# Fitting a nanobody to a YybH family protein

How can a binder cover oily side chains while satisfying the charged groups beside them? The target, a YybH family protein from Actinomycetes, poses this problem where a helix and several strands present phenylalanines among acidic residues. All structures and binding changes here are computed predictions, unconfirmed by measurement.

Target: MSGVTDPATLPGVFADAFNSGDPAAVERLFEPGAVFVTEPGHLVSGAGRRQATGDFLRLGVPIAITLRHSYVSDDIALLIGDFVIAGTGPGGDPVHIEGTATDVARRGADGCWRYVIDNPPGTDR

Starting nanobody: QVQLVESGGGLVQAGGSLRLSCAASGFTFDVWRMEWYRQAPGKEREGERVASISGHGTRYADSVKGRFTISRDNAKNTVYLQMNSLKPEDTAVYYCNVGPPFGSKRRYPYWGQGTQVTVSA

Computed backbone of the complex, before any changes:
Amino acid sequence: MSGVTDPATLPGVFADAFNSGDPAAVERLFEPGAVFVTEPGHLVSGAGRRQATGDFLRLGVPIAITLRHSYVSDDIALLIGDFVIAGTGPGGDPVHIEGTATDVARRGADGCWRYVIDNPPGTDR
Amino acid sequence: QVQLVESGGGLVQAGGSLRLSCAASGFTFDVWRMEWYRQAPGKEREGERVASISGHGTRYADSVKGRFTISRDNAKNTVYLQMNSLKPEDTAVYYCNVGPPFGSKRRYPYWGQGTQVTVSA
Repeated sequence: MSGVTDPATLPGVFADAFNSGDPAAVERLFEPGAVFVTEPGHLVSGAGRRQATGDFLRLGVPIAITLRHSYVSDDIALLIGDFVIAGTGPGGDPVHIEGTATDVARRGADGCWRYVIDNPPGTDR
Repeated sequence: QVQLVESGGGLVQAGGSLRLSCAASGFTFDVWRMEWYRQAPGKEREGERVASISGHGTRYADSVKGRFTISRDNAKNTVYLQMNSLKPEDTAVYYCNVGPPFGSKRRYPYWGQGTQVTVSA
């Protein structure tokens, strides 16, 4: 599988990986040291980040992402996207999580872009 | 599969105290914010959020501030709500939930049966 060479496509590739339910496919889109903002002012990394991602994947509910803006400077991209995780979760209860993420990606030495900051809270207080 | 099981409710006289417990499983308990909600008679399930606890501290609804205390025990995957100085207005079914992680007011979809708290005058 080829890596992501256009950072504007990264949110779509992430959504496909997320919707496949495959944790390894999702993890490949992140730098090993990437952080995930779980709420305004709080982040997790390493095993905590992977665990948080796994909790969302276990919902079994699809994500849709609409890229609003992509700002690229050299090997750094700021990706602003609207996301919705919505559907029927395990046990039949409805799931609806939405927001506007402000994520950061970086181009590696291999030419591939990966997330370094996953910030679904965006500008929430 | 996520499970949230509330317990500790009952009938109590005004001015009394109760401690509610919420046993959680099926998710990474210590990573996420936990919340207590209450549904008063005749109100919708998503009623009033009364307390929340996260790595950044606790928050309380004005109606319970100073009387209720939320706490958690990560080793037992359990959230508690200590309710003191209870009033008849506190009568409700109490639910715990995993708080929305970001950007949304929606919770994780799992609702247990809740635990009834009835405060008599």

Numbering runs sequentially along each chain, without an antibody scheme. Every edit is in the binder, and each variant is compared with the parent, the best design so far.

## S54D/S104P

The predicted affinity conferred by S54D/S104P trails the parent's. In the parent, CDR2's Ser54 hydrogen-bonds to target Glu39, and CDR3's Ser104 to the target's His96 backbone. Aspartate may repel the glutamate, and proline cannot donate a hydrogen bond, but without a reliable pose these remain guesses.

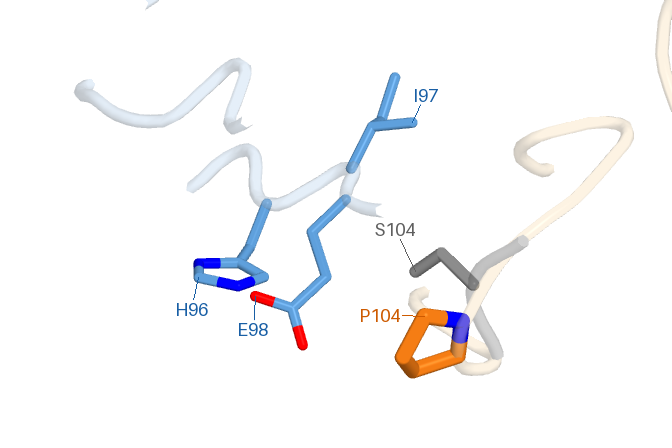
S104P near target His96, Ile97 and Glu98, with the old side chain gray, the new orange and the target blue. Dashes in these pictures mark polar contacts in a single prediction; only those that persist from model to model count as bonds in the text.

## S54N

The S54N change is predicted to hurt binding. Asparagine could in principle replace serine's hydrogen bond to target Glu39, but the variant cannot be placed with confidence, so contacts offer no explanation.

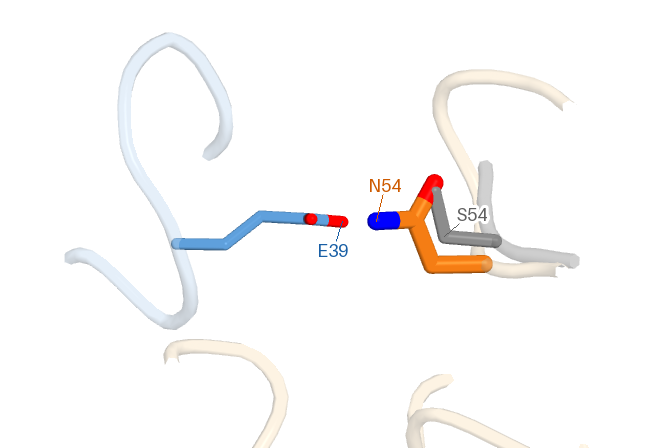
S54N beside target Glu39, overlaid on the parent's pose.

## G26R/T28S/R106F/Y108W

With G26R/T28S/R106F/Y108W, the binder's modelled hold loosens. The parent's Thr28, in CDR1, rests against target Gln51 and hydrogen-bonds to Asp55, while its Arg106 lies on target His96. Gly26 and Tyr108 only graze the target. No dependable pose emerges to show which edit matters.

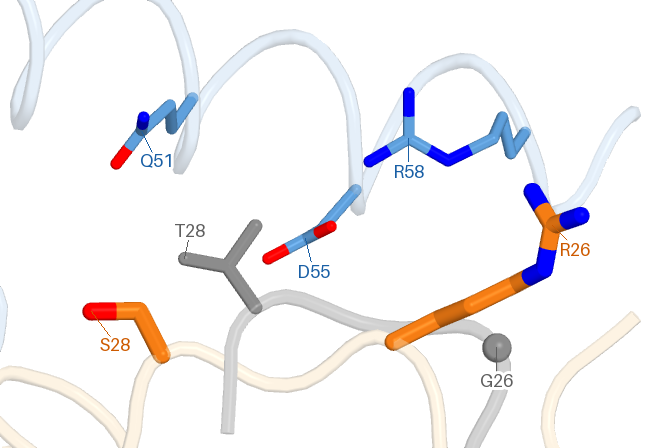
T28S and G26R near target Gln51, Asp55 and Arg58, overlaid on the parent's pose.

## S52A/K105R/R106N/R107I

If S52A/K105R/R106N/R107I is introduced, binding is expected to stay about the same. The new Asn106 hydrogen-bonds to the target's Glu98 backbone, and Ile107 pairs backbone to backbone with target His96. However, binder Arg33 loses its salt bridge to target Glu39. Gains and losses may cancel, and the starting design remains the parent.

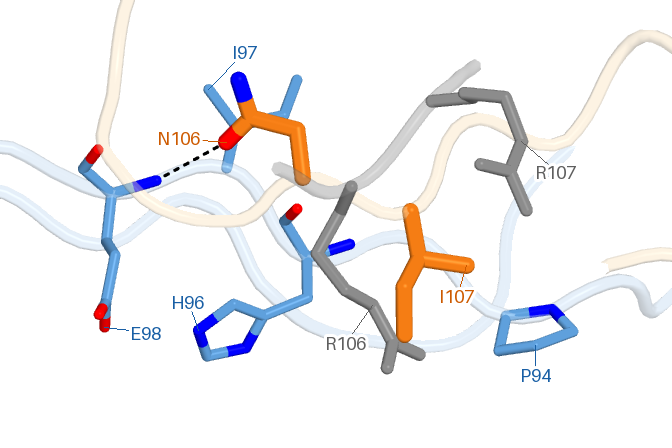
R107I and R106N along target Pro94, His96, Ile97 and Glu98.

## T28N/P100L

Predicted affinity following T28N/P100L turns out higher. Asn28 keeps threonine's hydrogen bonds to target Asp55, and its longer polar side chain allows another to the Gln51 backbone. Leu100 meets target Phe56, where proline had no stable contact. The pose also shifts, bringing binder Val31 against the helix. Either edit could be responsible, and both are carried forward.

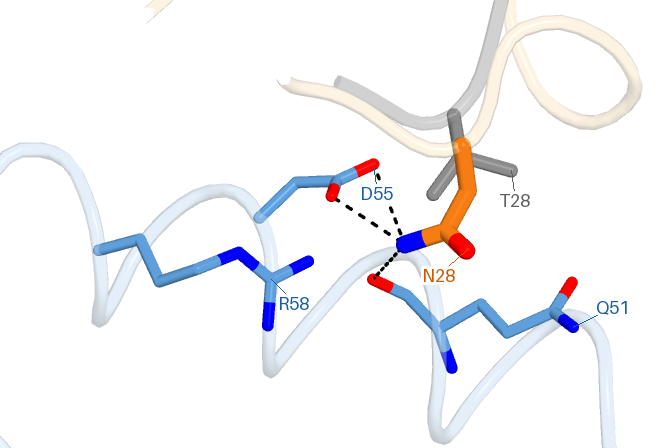
T28N beside target Gln51, Asp55 and Arg58.

## S54N/F102K/R107Q/Y110N

The S54N/F102K/R107Q/Y110N substitutions enhance predicted affinity. Asn54 bonds to and rests against target Glu39. Yet Lys102 gives up phenylalanine's hydrophobic contacts, including target Phe56 and Phe83, and Asn110 abandons tyrosine's contacts with target Asp93 and Val95. Gln107 merely brushes target His96.

The pose moves again, and these contacts do not readily explain the gain. All four edits enter the parent, including S54N, which fared worse alone: an edit's effect may depend on its surroundings.

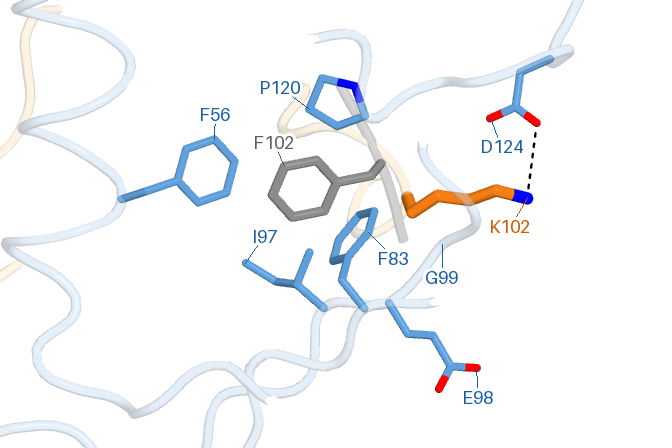
F102K among target Phe56, Phe83, Ile97, Glu98, Pro120 and Asp124.

## V31P/P101V

The computed affinity conferred by V31P/P101V falls far below the parent's. Val31 had contacted target Gln51 and Ala52, while Pro101 nestled among target Phe36, Phe56, Pro120 and Pro121. Adding one proline and removing another could reshape both loops, though there is no trustworthy pose to check.

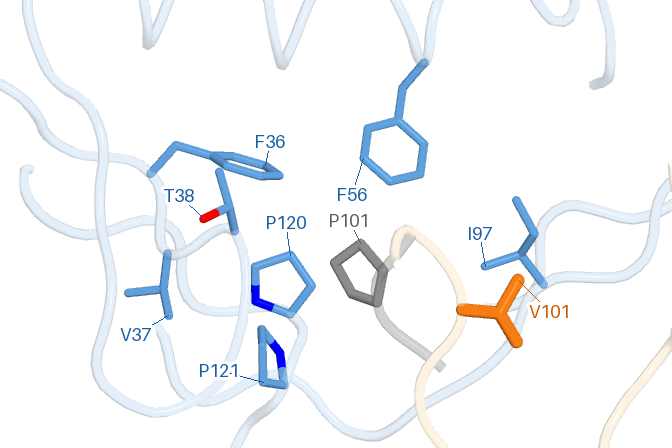
P101V near target Phe36, Phe56, Pro120 and Pro121, overlaid on the parent's pose.

## K105Y

The K105Y change is predicted to help binding greatly. Lys105 made no lasting contact, whereas tyrosine leans on target Leu59 and hydrogen-bonds to Asp93. A hydrophobic ring tipped with a hydroxyl plausibly suits this mixed surface. Elsewhere, binder Gln1 gains a hydrogen bond to the target's Gly91 backbone. This lone edit earns the credit and is carried forward.

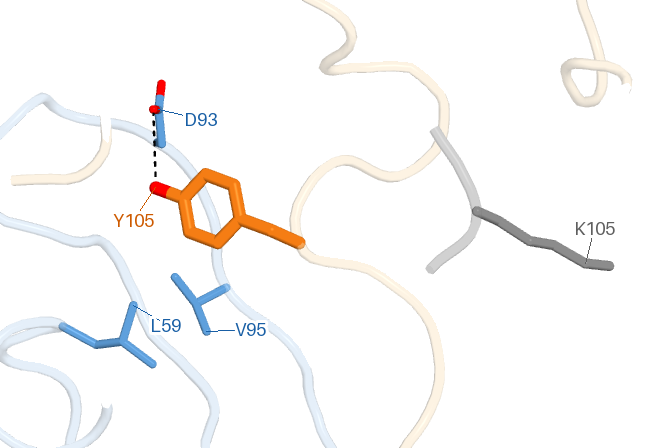
K105Y near target Leu59, Asp93 and Val95, with the old binder overlaid on the new pose.

## G26A/V31M/P101T/N110S

With G26A/V31M/P101T/N110S, the modelled hold loosens sharply. Thr101 reaches target Phe83 but loses proline's contacts with Phe36, Thr38 and Phe56. Binder Asn28 also drops its hydrogen bond to target Gln51. Met31's added contact with target Gly48 apparently cannot compensate.

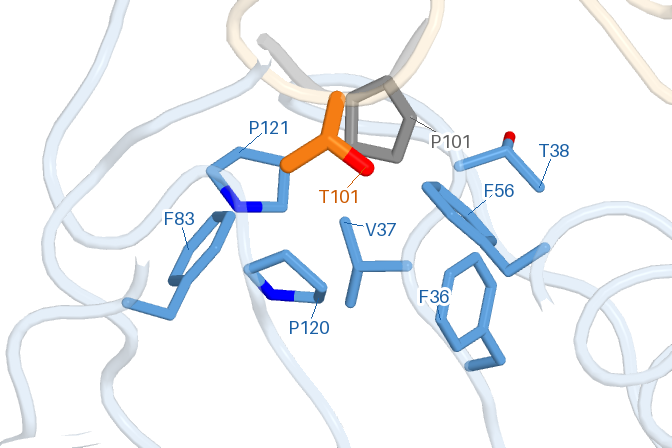
P101T among target Phe36, Thr38, Phe56, Phe83, Pro120 and Pro121.

## N28R/V31F/P101M/Q107T

If N28R/V31F/P101M/Q107T is introduced, binding is expected to weaken greatly. Arg28 keeps only its backbone hydrogen bond to target Asp55, and Thr107 loses the bond that Gln107 makes to the target's His96 backbone in the current parent. Phe31 and Met101 both make extensive contact, suggesting that bulk does not replace well-placed hydrogen bonds.

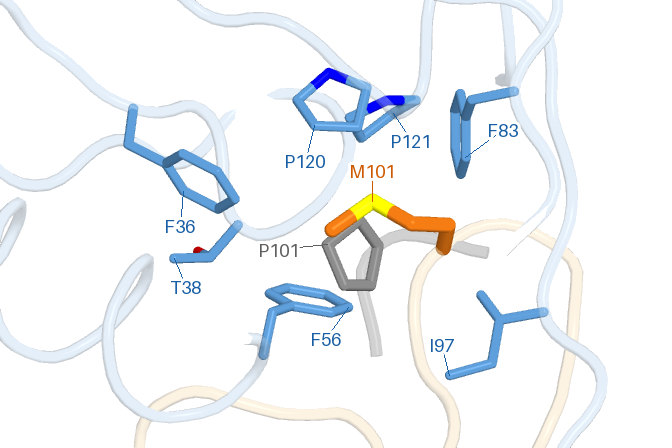
P101M among target Phe36, Phe56, Ile97, Pro120 and Pro121.

## N28T/L100Q/P101Y/N110L

Predicted affinity following N28T/L100Q/P101Y/N110L turns out much lower. Of proline's target partners, Tyr101 retains only Pro121, perhaps because its ring is too large. Gln100 leaves target Ile97, and Thr28 lacks the hydrogen bond to target Gln51. In the shifted pose, binder Tyr105 also loses its bond to target Asp93.

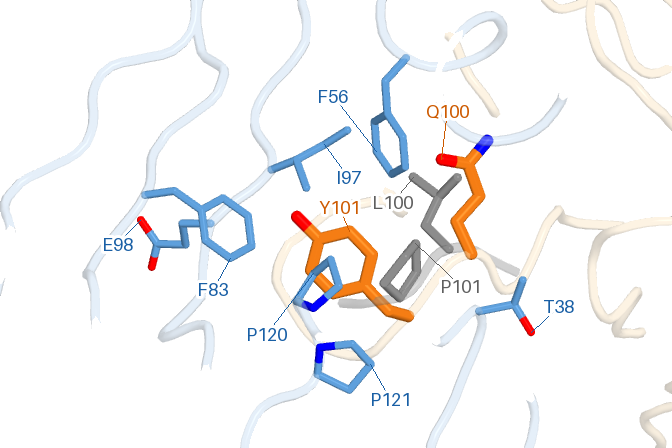
P101Y and L100Q near target Phe56, Ile97, Pro120 and Pro121.

## F27G/V31G/N54R/Q107R

The F27G/V31G/N54R/Q107R substitutions greatly reduce predicted affinity. The glycines remove side chains from CDR1 and may make it floppier. The arginines replace Asn54, which now bonds to target Glu39 and His42, and Gln107, which bonds to target His96. The pose is too uncertain to settle the cause.

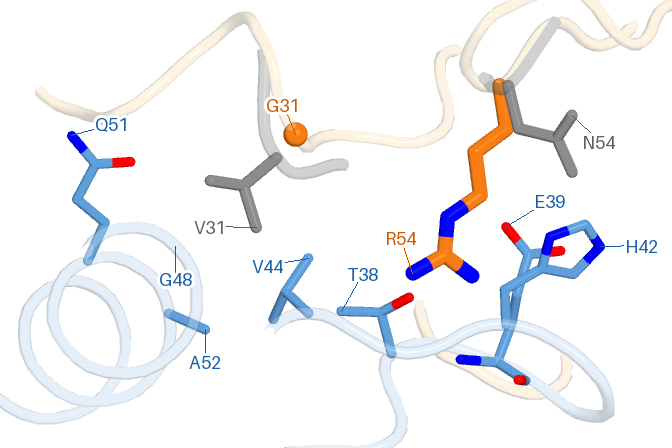
N54R and V31G near target Glu39, His42, Gln51 and Ala52, overlaid on the parent's pose.

## N54H/P101E

The computed affinity conferred by N54H/P101E lags far behind the parent's. His54 hydrogen-bonds to target Thr38 and Glu39, but both it and binder His56 are left without a hydrogen bond to target His42. Glu101 gains a backbone bond to target Thr38, yet loses Phe36 and brings a charge into hydrophobic surroundings, where shedding water is probably costly.

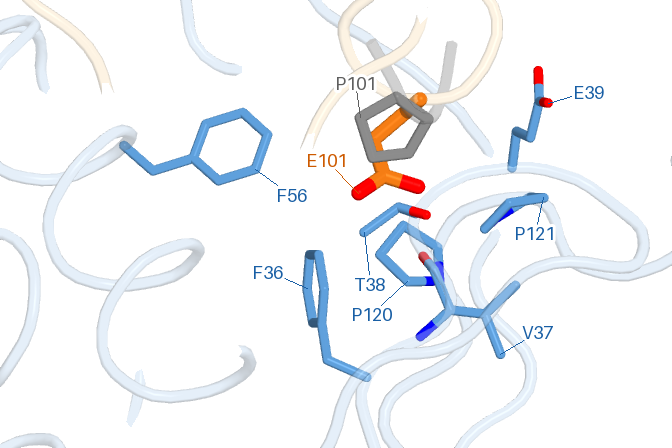
P101E among target Phe36, Thr38, Phe56, Pro120 and Pro121.

## P101L/K102A/Y105W/N110H

The P101L/K102A/Y105W/N110H changes are predicted to hurt binding. The pose shifts, and Leu101 only skims target Leu59 and Ile97. Ala102 cannot form the salt bridge that the current parent's Lys102 makes with target Asp124. Trp105 and His110 find no consistent partners. With so much lost together, no single edit can be blamed.

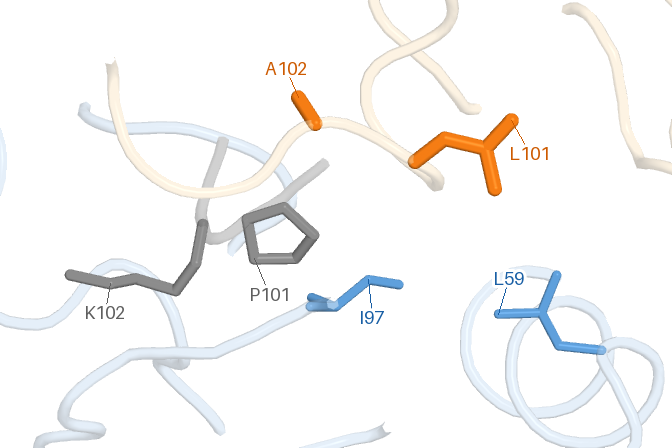
P101L and K102A near target Leu59 and Ile97, with the old binder overlaid on the new pose.

## F27W/N28Y/V31T/N54G

With F27W/N28Y/V31T/N54G, the modelled hold slackens considerably. Trp27 gains contact with target Asp55 and Leu59, but Tyr28 forfeits asparagine's side-chain hydrogen bonds and Thr31 sits only lightly on the helix. Gly54 has no side chain to offer target Glu39 or His42. The polar losses seem to outweigh the added aromatic contact.

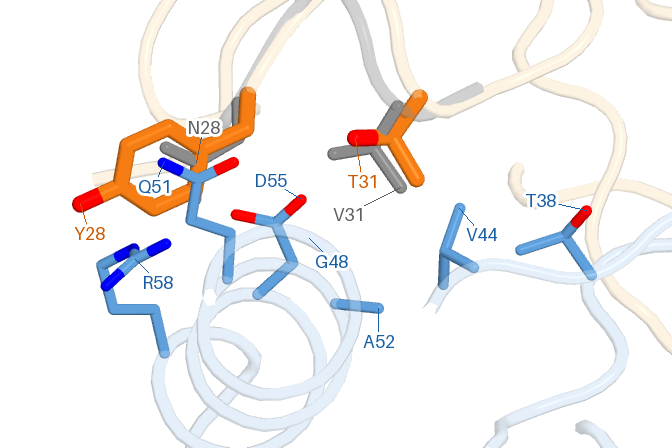
N28Y and V31T near target Gln51, Ala52 and Asp55.

## N54L/N110K

If N54L/N110K is introduced, binding is expected to weaken markedly. Leucine resembles asparagine in shape and still touches target Glu39 and His42, but it cannot hydrogen-bond to them. Binder His56 also loses hold of target His42. Covering polar groups without satisfying them may cost more than Lys110's new salt bridge to target Asp93 returns.

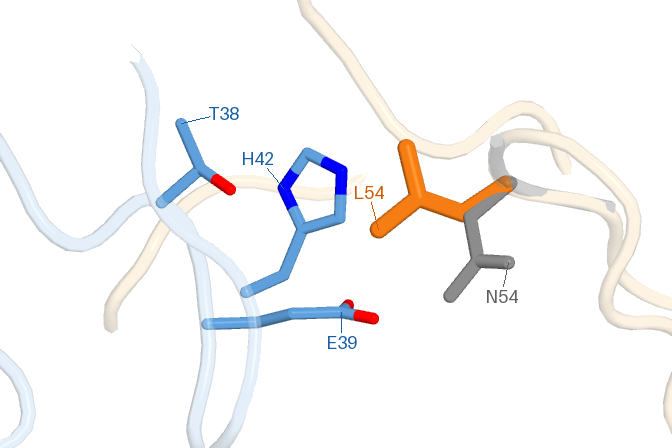
N54L beside target Thr38, Glu39 and His42.

## What this target wants from a binder

The best design carries T28N/S54N/P100L/F102K/K105Y/R107Q/Y110N. It has a confidently modelled interface and is predicted to bind far better than the starting nanobody.

Final nanobody: QVQLVESGGGLVQAGGSLRLSCAASGFNFDVWRMEWYRQAPGKEREGERVASINGHGTRYADSVKGRFTISRDNAKNTVYLQMNSLKPEDTAVYYCNVGLPKGSYRQYPNWGQGTQVTVSA

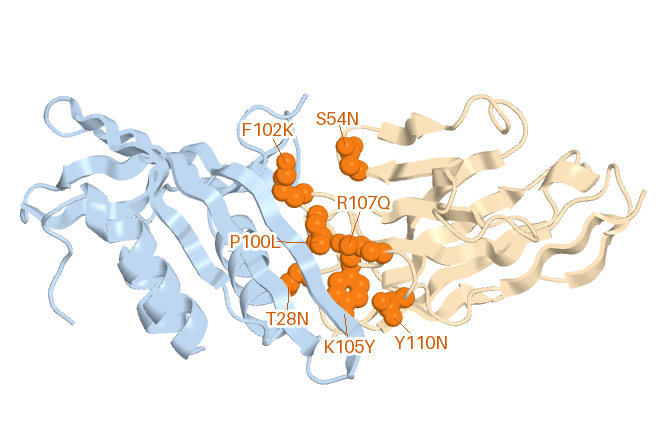
The final complex, with the target pale blue, the binder pale orange and side chains that differ from the start as orange spheres.

The predictions favor a compact hydrophobic center. Binder Trp32, never edited, and Pro101 both cover target Phe36, Thr38 and Phe56, flanked by Val31 on the helix and Leu100 on target Ile97. Every variant replacing Pro101 or Val31 fares worse, although each carries other edits too.

Around that center, they favor well-placed polar groups. The clearest case is binder Tyr105, whose ring meets target Leu59 while it hydrogen-bonds to Asp93. Asn28 serves target Gln51 and Asp55, and Gln107 the His96 backbone. Asn54 engages target Glu39 and His42, though it is favored only in the later designs. Binder Arg33 and Lys102 supply positive charges for target Glu39 and Asp124.

The predictions argue against putting charge or a large ring at binder position 101, and against trading the hydrogen bonds at 28 and 54 for bulk or hydrophobic contact.